Reading an antibody interface with CbpM

The starting design is an antibody Fv modelled against the chaperone modulatory protein CbpM from Betaproteobacteria. All structures here are predicted, and every binding outcome is inferred from them, not measured.

Target sequence: MSEHEIKTQFTLEELARLCAVEQEWVVHHVEEGLLIAAAGEPRFTVTTLVRARRIRQIERDYDAVPELAALVADLLEELDARRSHSR

Starting design: VH: QVQLVQSGAEVKKPGASVKVSCRASGYNFTRLVYSWVRQAPGQGLEWMGWINPADGSTDYSQKLQGRVTMTTDTSTNTVYMELRTLQSDDTAVYYCARSPPTEDSSGAHYSLNVWGQGTTVTVSS VL: DVVMTQSPLSLPVTLGQPASISCRSSQSLVDSYGNNYLNWFQQGPGQSPRRLIYKASTRSSGVPDRFSGSGSGTDFTLKISRVEAEDVGVYYCMQSLQLPLTFGGGTKVEIK

The predicted pose of the binder on its target:
């Protein structure tokens, strides 16, 4: 069974829509180093989409400043990595 | 609002060294790349090099290789630029500027999106 | 190193009139995705440079829409649709495709 091509990169517009944010929010987070775009036009991976949703959720739920939300996202990613190794 | 606040003006004699500091606000210091750019009186802008605080990696312009050293102090969110063996043509305003790093290219996609206020260094006998 | 050439070196303008600044690079600034790594900066008298445009045509946040960038490959243009008094200063292009980052020689915009 062949797989259809799974969408693995998102434009700025698509990422903003999928995170329920303005494009300006995404640009700000990239400019502050809290999200990383691929080279060229701003393109974003599935990993970046997951991270962006986490940052937005933390900002919203806890009224966190973006840098703190990104730090929490970093820690969650570290915990996820450790869980995959402790099997 | 991100700010880059630089150290004050310096007057030096030829042969001396100068170390200029640039302090970043916020919690994102190690997520960004910092460049130094200088401007001699009445002249254009000249890129000197950059440093990535995350791993301490640097790249210096060939003109200044051997005379310039860039370092960071992550406990104070500060980038330093030291220029040694000063000559009169090193008289300039020295700016720090930052940009986000690129993920997948060794090419430098550094747009220098935030600039410090500049530090005047005067080299005179 | 990529050589950046600006013209004109001096641009006297009348308030309310358009202004246009040219920048040419010694090699292409386009990547495989079609983005052009050409940036424009404005330096007002006694001030630090401020980024106006990145990726040839994208305005930075807070930059008035009278500023526009265009061009691709090796030839780029910054336009000011109606010059205002605060637009005086020196304008620089800069390529950011590869190290070392290199600037054009600057274009001084002044009110005649």
């Amino acid at each position: 069974m062949s797989e259809h091509e799974i969408k693995t990169q998102f434009t700025l517009e698509e990422l903003a829509r999928l995170c329920a944010v303005e494009q300006e929010w995404v640009v700000h987070h990239v400019e502050e180093g809290l999200l990383i775009a691929a080279a060229g036009e701003p393109r974003f991976t599935v990993t970046t989409l997951v991270r962006a949703r986490r940052i937005r959720q933390i900002e919203r739920d806890y009224d966190a400043v973006p840098e703190l939300a990104a730090l929490v996202a970093d820690l969650l990613e570290e915990l996820d990595a450790r869980r995959s190794h402790s099997r | 609002q991100v700010q880059l606040v630089q150290s004050g003006a310096e007057v030096k004699k030829p042969g001396a060294s100068v170390k200029v500091s640039c302090r970043a606000s916020g919690y994102n210091f190690t997520r960004l790349v910092y460049s130094w750019v200088r401007q001699a009186p009445g002249q254009g802008l000249e890129w000197m090099g950059w440093i990535n605080p995350a791993d301490g990696s640097t790249d210096y312009s060939q003109k200044l290789q051997g005379r310039v050293t860039m370092t960071t102090d992550t406990s104070t969110n500060t980038v330093y630029m030291e220029l040694r063996t000063l000559q009169s043509d090193d008289t300039a305003v020295y700016y720090c500027a930052r940009s986000p790093p690129t993920e997948d290219s060794s090419g430098a996609h550094y747009s220098l999106n935030v600039w410090g206020q500049g530090t005047t260094v005067t080299v005179s006998s | 190193d990529v050589v950046m050439t600006q013209s004109p070196l001096s641009l006297p303008v009348t308030l309310g009139q358009p202004a246009s600044i040219s920048c040419r690079s010694s090699q292409s600034l386009v990547d495989s995705y079609g983005n052009n790594y050409l940036n424009w900066f404005q330096q007002g008298p006694g001030q630090s440079p401020r980024r106006l445009i990145y990726k040839a045509s994208t305005r930075s946040s807070g930059v008035p829409d009278r500023f526009s960038g265009s061009g691709s490959g090796t030839d780029f243009t910054l336009k000011i649709s109606r010059v205002e008094a605060e637009d005086v200063g020196v304008y620089y292009c800069m390529q950011s495709l590869q190290l070392p980052l290199t600037f054009g020689g600057g274009t001084k915009v002044e009110i005649k």

Numbering runs sequentially along each chain. Heavy-chain R98 and N113 and light-chain R51 engage the target's acidic pair, E31 and E32, at the end of a helix. CDR-H3 and the light chain meet the loop that follows, from target I36 to R43. In CDR-H1, heavy-chain Y27 rests against target E67, while heavy-chain R31 forms a salt bridge with target D74. Each variant is built on, and compared with, the best design so far, called the template.

1. Heavy-chain L32F and H109N with light-chain S96N give weaker predicted binding. Heavy-chain F32 still touches target E32, but N109 gives up the histidine's contact with target A39. Heavy-chain N28 also loses its hydrogen bonds to target E32, perhaps because the larger ring shifts CDR-H1. The template stays.

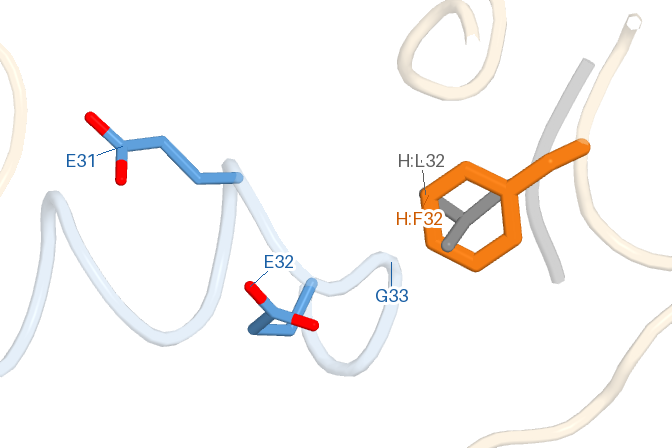
Heavy-chain L32F beside target E31, E32 and G33, with the old side chain gray, the new one orange and target residues blue. In every panel, a dashed line is a polar contact in that particular model; a bond that most other predictions lack is treated as absent in the text.

2. Heavy-chain T102E and S106N are favored by the calculation. Where threonine had no lasting contact, heavy-chain E102 lies against target A39 and forms a salt bridge with target R43. Heavy-chain E103 and light-chain N35 gain hydrogen bonds to the backbone of target A39, although light-chain K55 now sits near the like-charged R43. Charge pairing is the likely benefit, since heavy-chain position 106 stays off the target, but neither substitution is tested alone. Both enter the template.

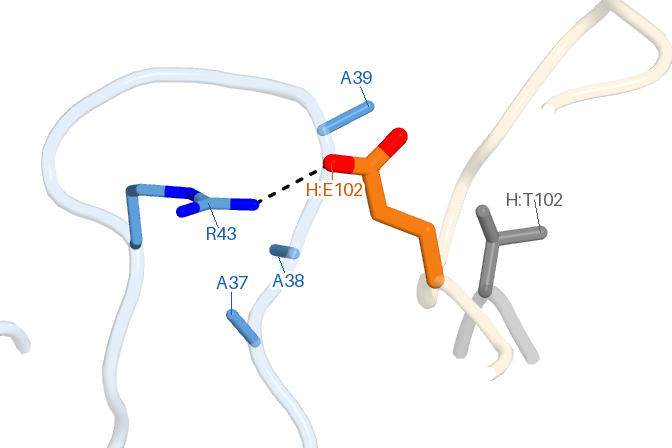
Heavy-chain T102E with target A37, A38, A39 and R43.

3. With heavy-chain Y27V and R31D, predicted affinity is far lower. The complex cannot be modelled reliably, so only the old contacts guide us. Valine may be too short to reach target E67 and L68 as the tyrosine does, and aspartate would probably turn the salt bridge with target D74 into repulsion. Neither is kept.

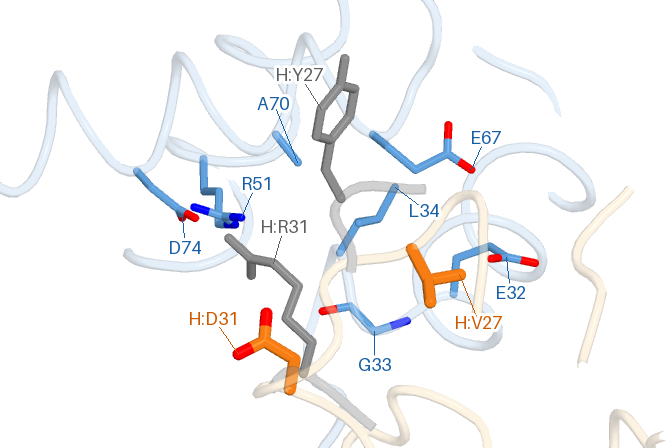
Heavy-chain Y27V and R31D, laid onto the template's pose, near target G33, R51, E67 and D74.

4. Heavy-chain E103Y and light-chain Y33V bring a large predicted loss, and no dependable pose emerges. In the template, heavy-chain E103 pairs its backbone with target A37 and A39, while light-chain Y33 covers target A39 and G40. Adding a ring at one site and removing one at the other may spoil the fit around this loop.

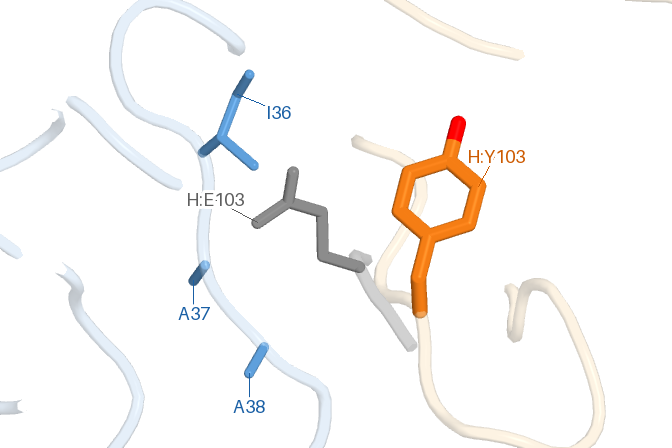
Heavy-chain E103Y alongside target I36, A37 and A38.

5. Heavy-chain R31K, E102L and E103R make the modelled interaction much weaker. Lysine keeps the salt bridge to target D74 but leaves target G33. Leucine cannot pair with target R43, and the new arginine retains the backbone bond to target A39 while losing I36, A37 and A38. Replacing two acids with a neutral and a basic residue probably suits the neighborhood of target R43 poorly.

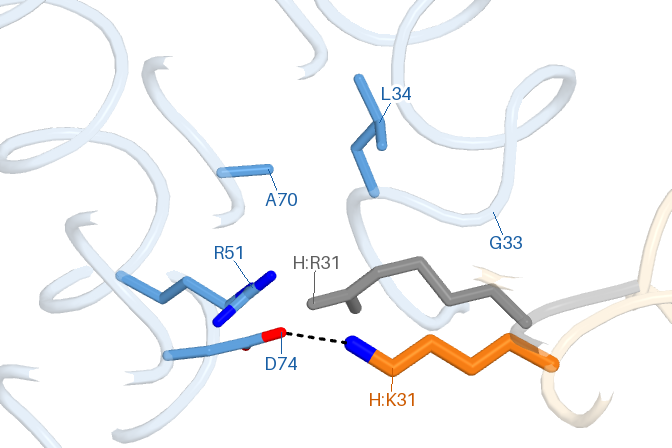
Heavy-chain R31K among target G33, L34, R51, A70 and D74.

6. Heavy-chain N28D with light-chain Y33G, Y37F and Y54F is strongly disfavored by the calculation. The antibody's placement becomes uncertain. Aspartate would put negative charge where asparagine hydrogen-bonds to target E32, and glycine removes the ring over target A39 and G40. Light-chain Y37 and Y54 only graze the target in the template, but their missing hydroxyls may also matter.

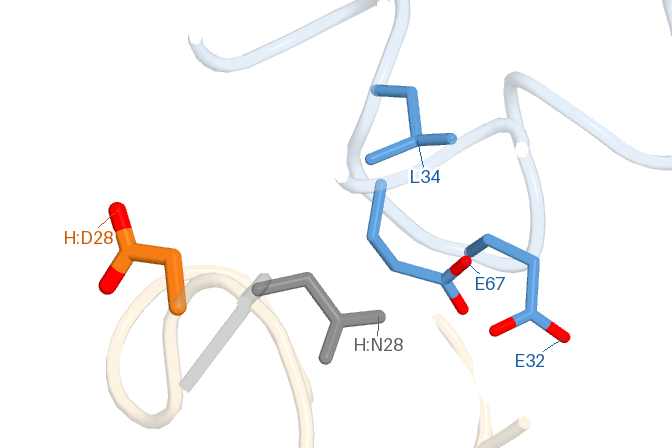
Heavy-chain N28D near target E32, L34 and E67.

7. Heavy-chain N28T, A54K, S57K and D104G yield higher predicted affinity. Threonine trades the hydrogen bonds to target E32 for contact with target L34, a reasonable partner for its methyl group. Heavy-chain R31 gains a hydrogen bond to the backbone of target G33. The glycine only brushes target A39, and the lysines find no regular partner, though their charge may complement this acidic target from a distance. All four pass into the template and share the credit.

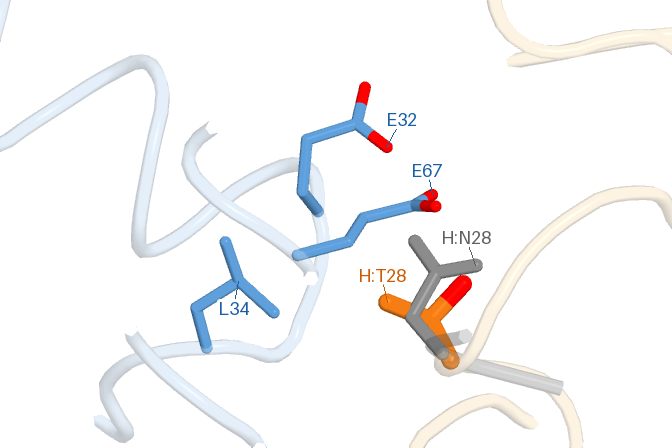
Heavy-chain N28T near target E32, L34 and E67.

8. Heavy-chain Y110L and light-chain T58N leave predicted binding essentially unchanged. Neither position holds a persistent contact with the target, before or after. The template is retained.

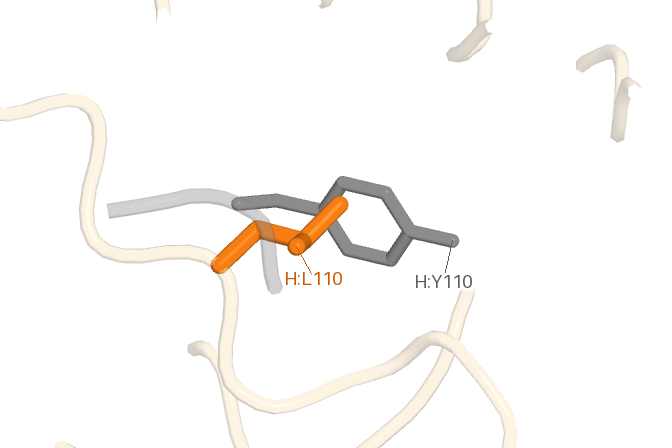
Heavy-chain Y110L, with no target residue close enough to draw.

9. For heavy-chain Y27I, T28A and N113I, predicted binding is weaker. Heavy-chain I27 still meets target E67 and L71 but lacks the tyrosine's hydrogen bond to target D74, and the alanine touches target G33 instead of L34. Heavy-chain I113 sits against target E31 without the asparagine's hydrogen bonds. Nonpolar contact seems a poor exchange for these polar bonds.

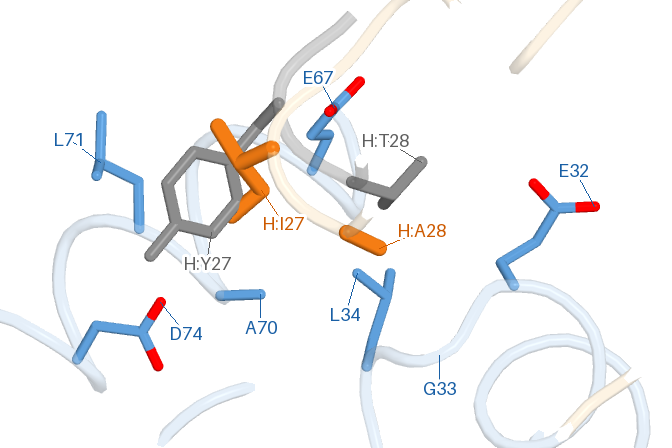
Heavy-chain Y27I and T28A with target G33, L34, E67, L71 and D74.

10. Heavy-chain L32D and light-chain N35H lower predicted affinity sharply, leaving no trustworthy model of the complex. The leucine lies against target E32, so an aspartate there would probably be repelled. The bulkier histidine may also fail to reproduce the asparagine's hydrogen bond to the backbone of target A39.

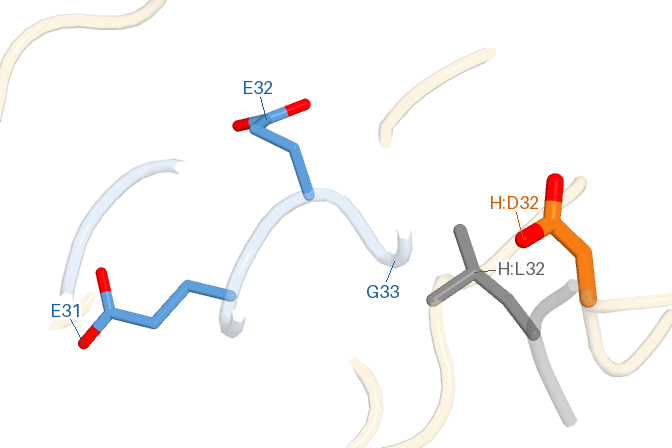
Heavy-chain L32D beside target E31, E32 and G33.

11. Heavy-chain Y110L and L112F with light-chain V30L produce a predicted gain and form the new template. None of these positions steadily touches the target. Elsewhere, heavy-chain R31 gains contact with target L34, while heavy-chain Y27 loses target L71 and D74, so the contacts offer no clear explanation. Given the neutral result with Y110L in variant 8, the other two may help by adjusting the antibody's internal packing.

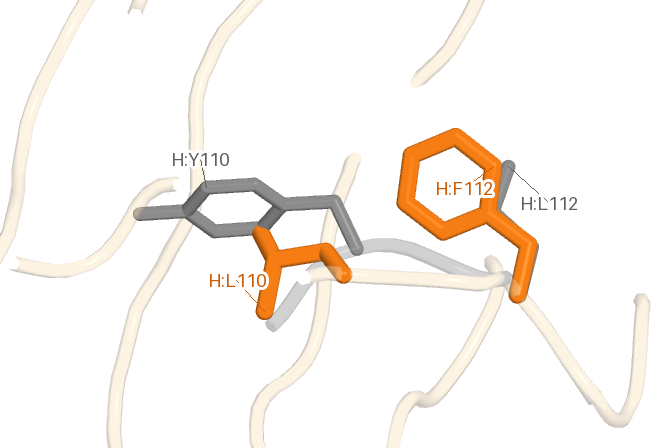
Heavy-chain Y110L and L112F, with no target residue near enough to show.

12. Heavy-chain T28W, L32Q and E103L result in much weaker predicted binding. Tryptophan adds contact with target L34 as heavy-chain R31 loses it. Glutamine exchanges packing against target E32 for hydrogen bonds to the backbone of E31 and E32, and the new leucine preserves the backbone pairing with target A37 and A39. These contacts do not account for so large a loss.

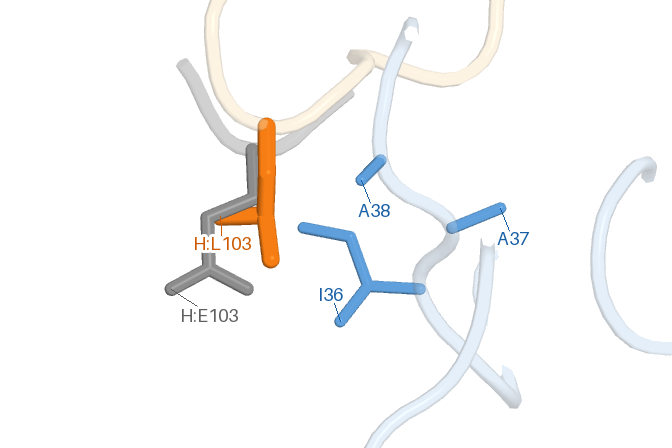
Heavy-chain E103L alongside target I36, A37 and A38.

13. After heavy-chain T28N and T58S, predicted affinity is about level. Asparagine touches target E67 more lightly than threonine, and heavy-chain position 58 remains out of contact. Heavy-chain R31 gains a salt bridge with target E67, while heavy-chain R98 and light-chain N35 lose hydrogen bonds to the target backbone. These changes may cancel, and the template stands.

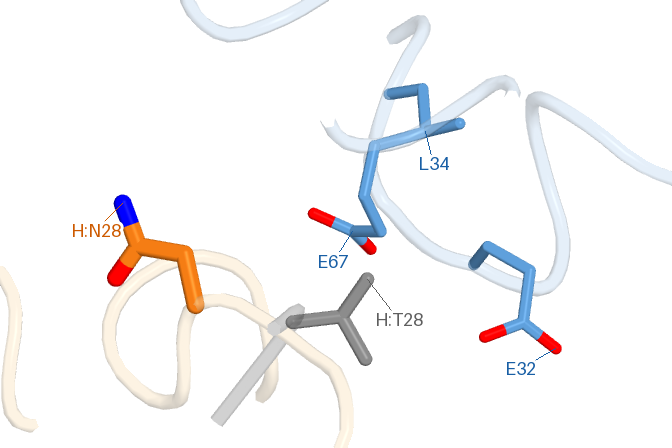
Heavy-chain T28N near target E32, L34 and E67.

14. Heavy-chain P100Y and N113Y with light-chain Y37L are disfavored by the calculation. Heavy-chain Y100 reaches target V30, I36 and A37 in place of E31, and light-chain L37 loses a faint contact with target A39. Target E31 loses its side-chain hydrogen bond with heavy-chain position 113 and its backbone bond with heavy-chain R98. The added aromatic surface apparently fails to compensate, and removing proline may also loosen the loop.

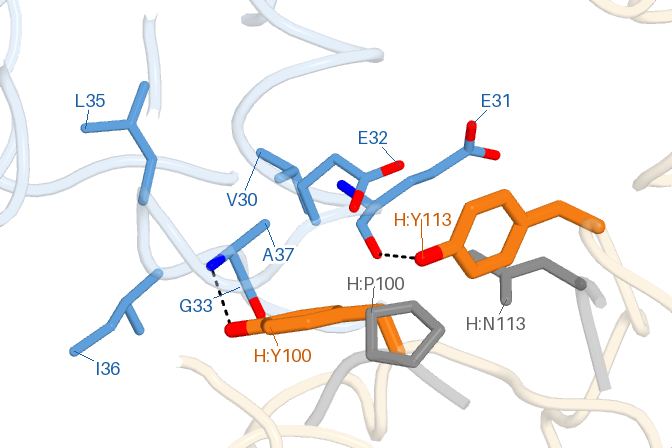
Heavy-chain P100Y and N113Y with target V30, E31, E32, I36 and A37.

15. With heavy-chain E103V and N113L and light-chain N35I, the modelled interaction gets weaker. Valine keeps the glutamate's contacts, but replacing the asparagines removes hydrogen bonds to target E31 and A39, leaving only packing against E31 and G40. Heavy-chain R98 also loses its bond to the backbone of target E31. These losses plausibly outweigh the return of heavy-chain Y27 to target L71 and D74.

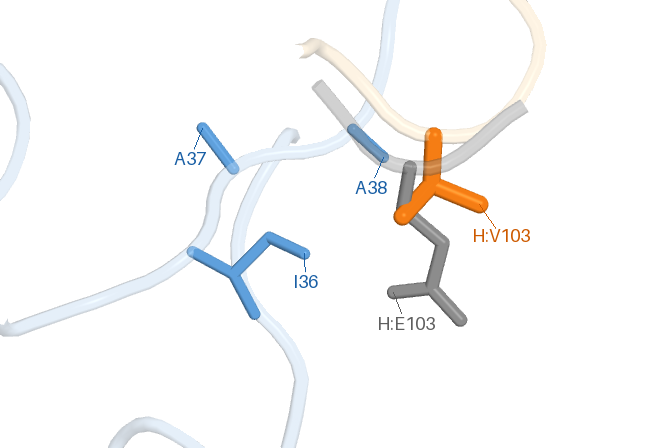
Heavy-chain E103V alongside target I36, A37 and A38.

The best design is variant 11, with a confidently modelled interface and far stronger predicted binding than the start. It carries heavy-chain N28T, A54K, S57K, T102E, D104G, S106N, Y110L and L112F, plus light-chain V30L.

Final design: VH: QVQLVQSGAEVKKPGASVKVSCRASGYTFTRLVYSWVRQAPGQGLEWMGWINPKDGKTDYSQKLQGRVTMTTDTSTNTVYMELRTLQSDDTAVYYCARSPPEEGSNGAHLSFNVWGQGTTVTVSS VL: DVVMTQSPLSLPVTLGQPASISCRSSQSLLDSYGNNYLNWFQQGPGQSPRRLIYKASTRSSGVPDRFSGSGSGTDFTLKISRVEAEDVGVYYCMQSLQLPLTFGGGTKVEIK

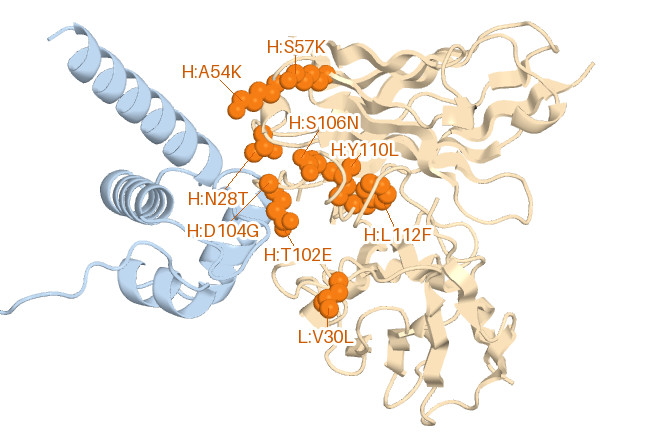
The final complex, with the target pale blue, the antibody pale orange and side chains that differ from the start as orange spheres.

What does CbpM want from a binder? Because substitutions always come in groups here, each preference is an inference. The predictions favor matched charges: heavy-chain R31 against target D74, heavy-chain R98 against target E32, light-chain R51 against target E31, and heavy-chain E102 against target R43. They also favor compact hydrogen-bonding side chains, with heavy-chain N113 serving target E31 and light-chain N35 serving the backbone of target A39.

For packing, the favored design uses tyrosines at heavy-chain 27 and light-chain 33, a small threonine at heavy-chain 28, and leucine at heavy-chain 32. Heavy-chain E103 holds the target loop largely through its backbone, though no variant replacing it is favored. The predictions argue against acids at heavy-chain 28, 31 and 32, against shrinking the contacting tyrosines, and against trading polar bonds for hydrophobic bulk.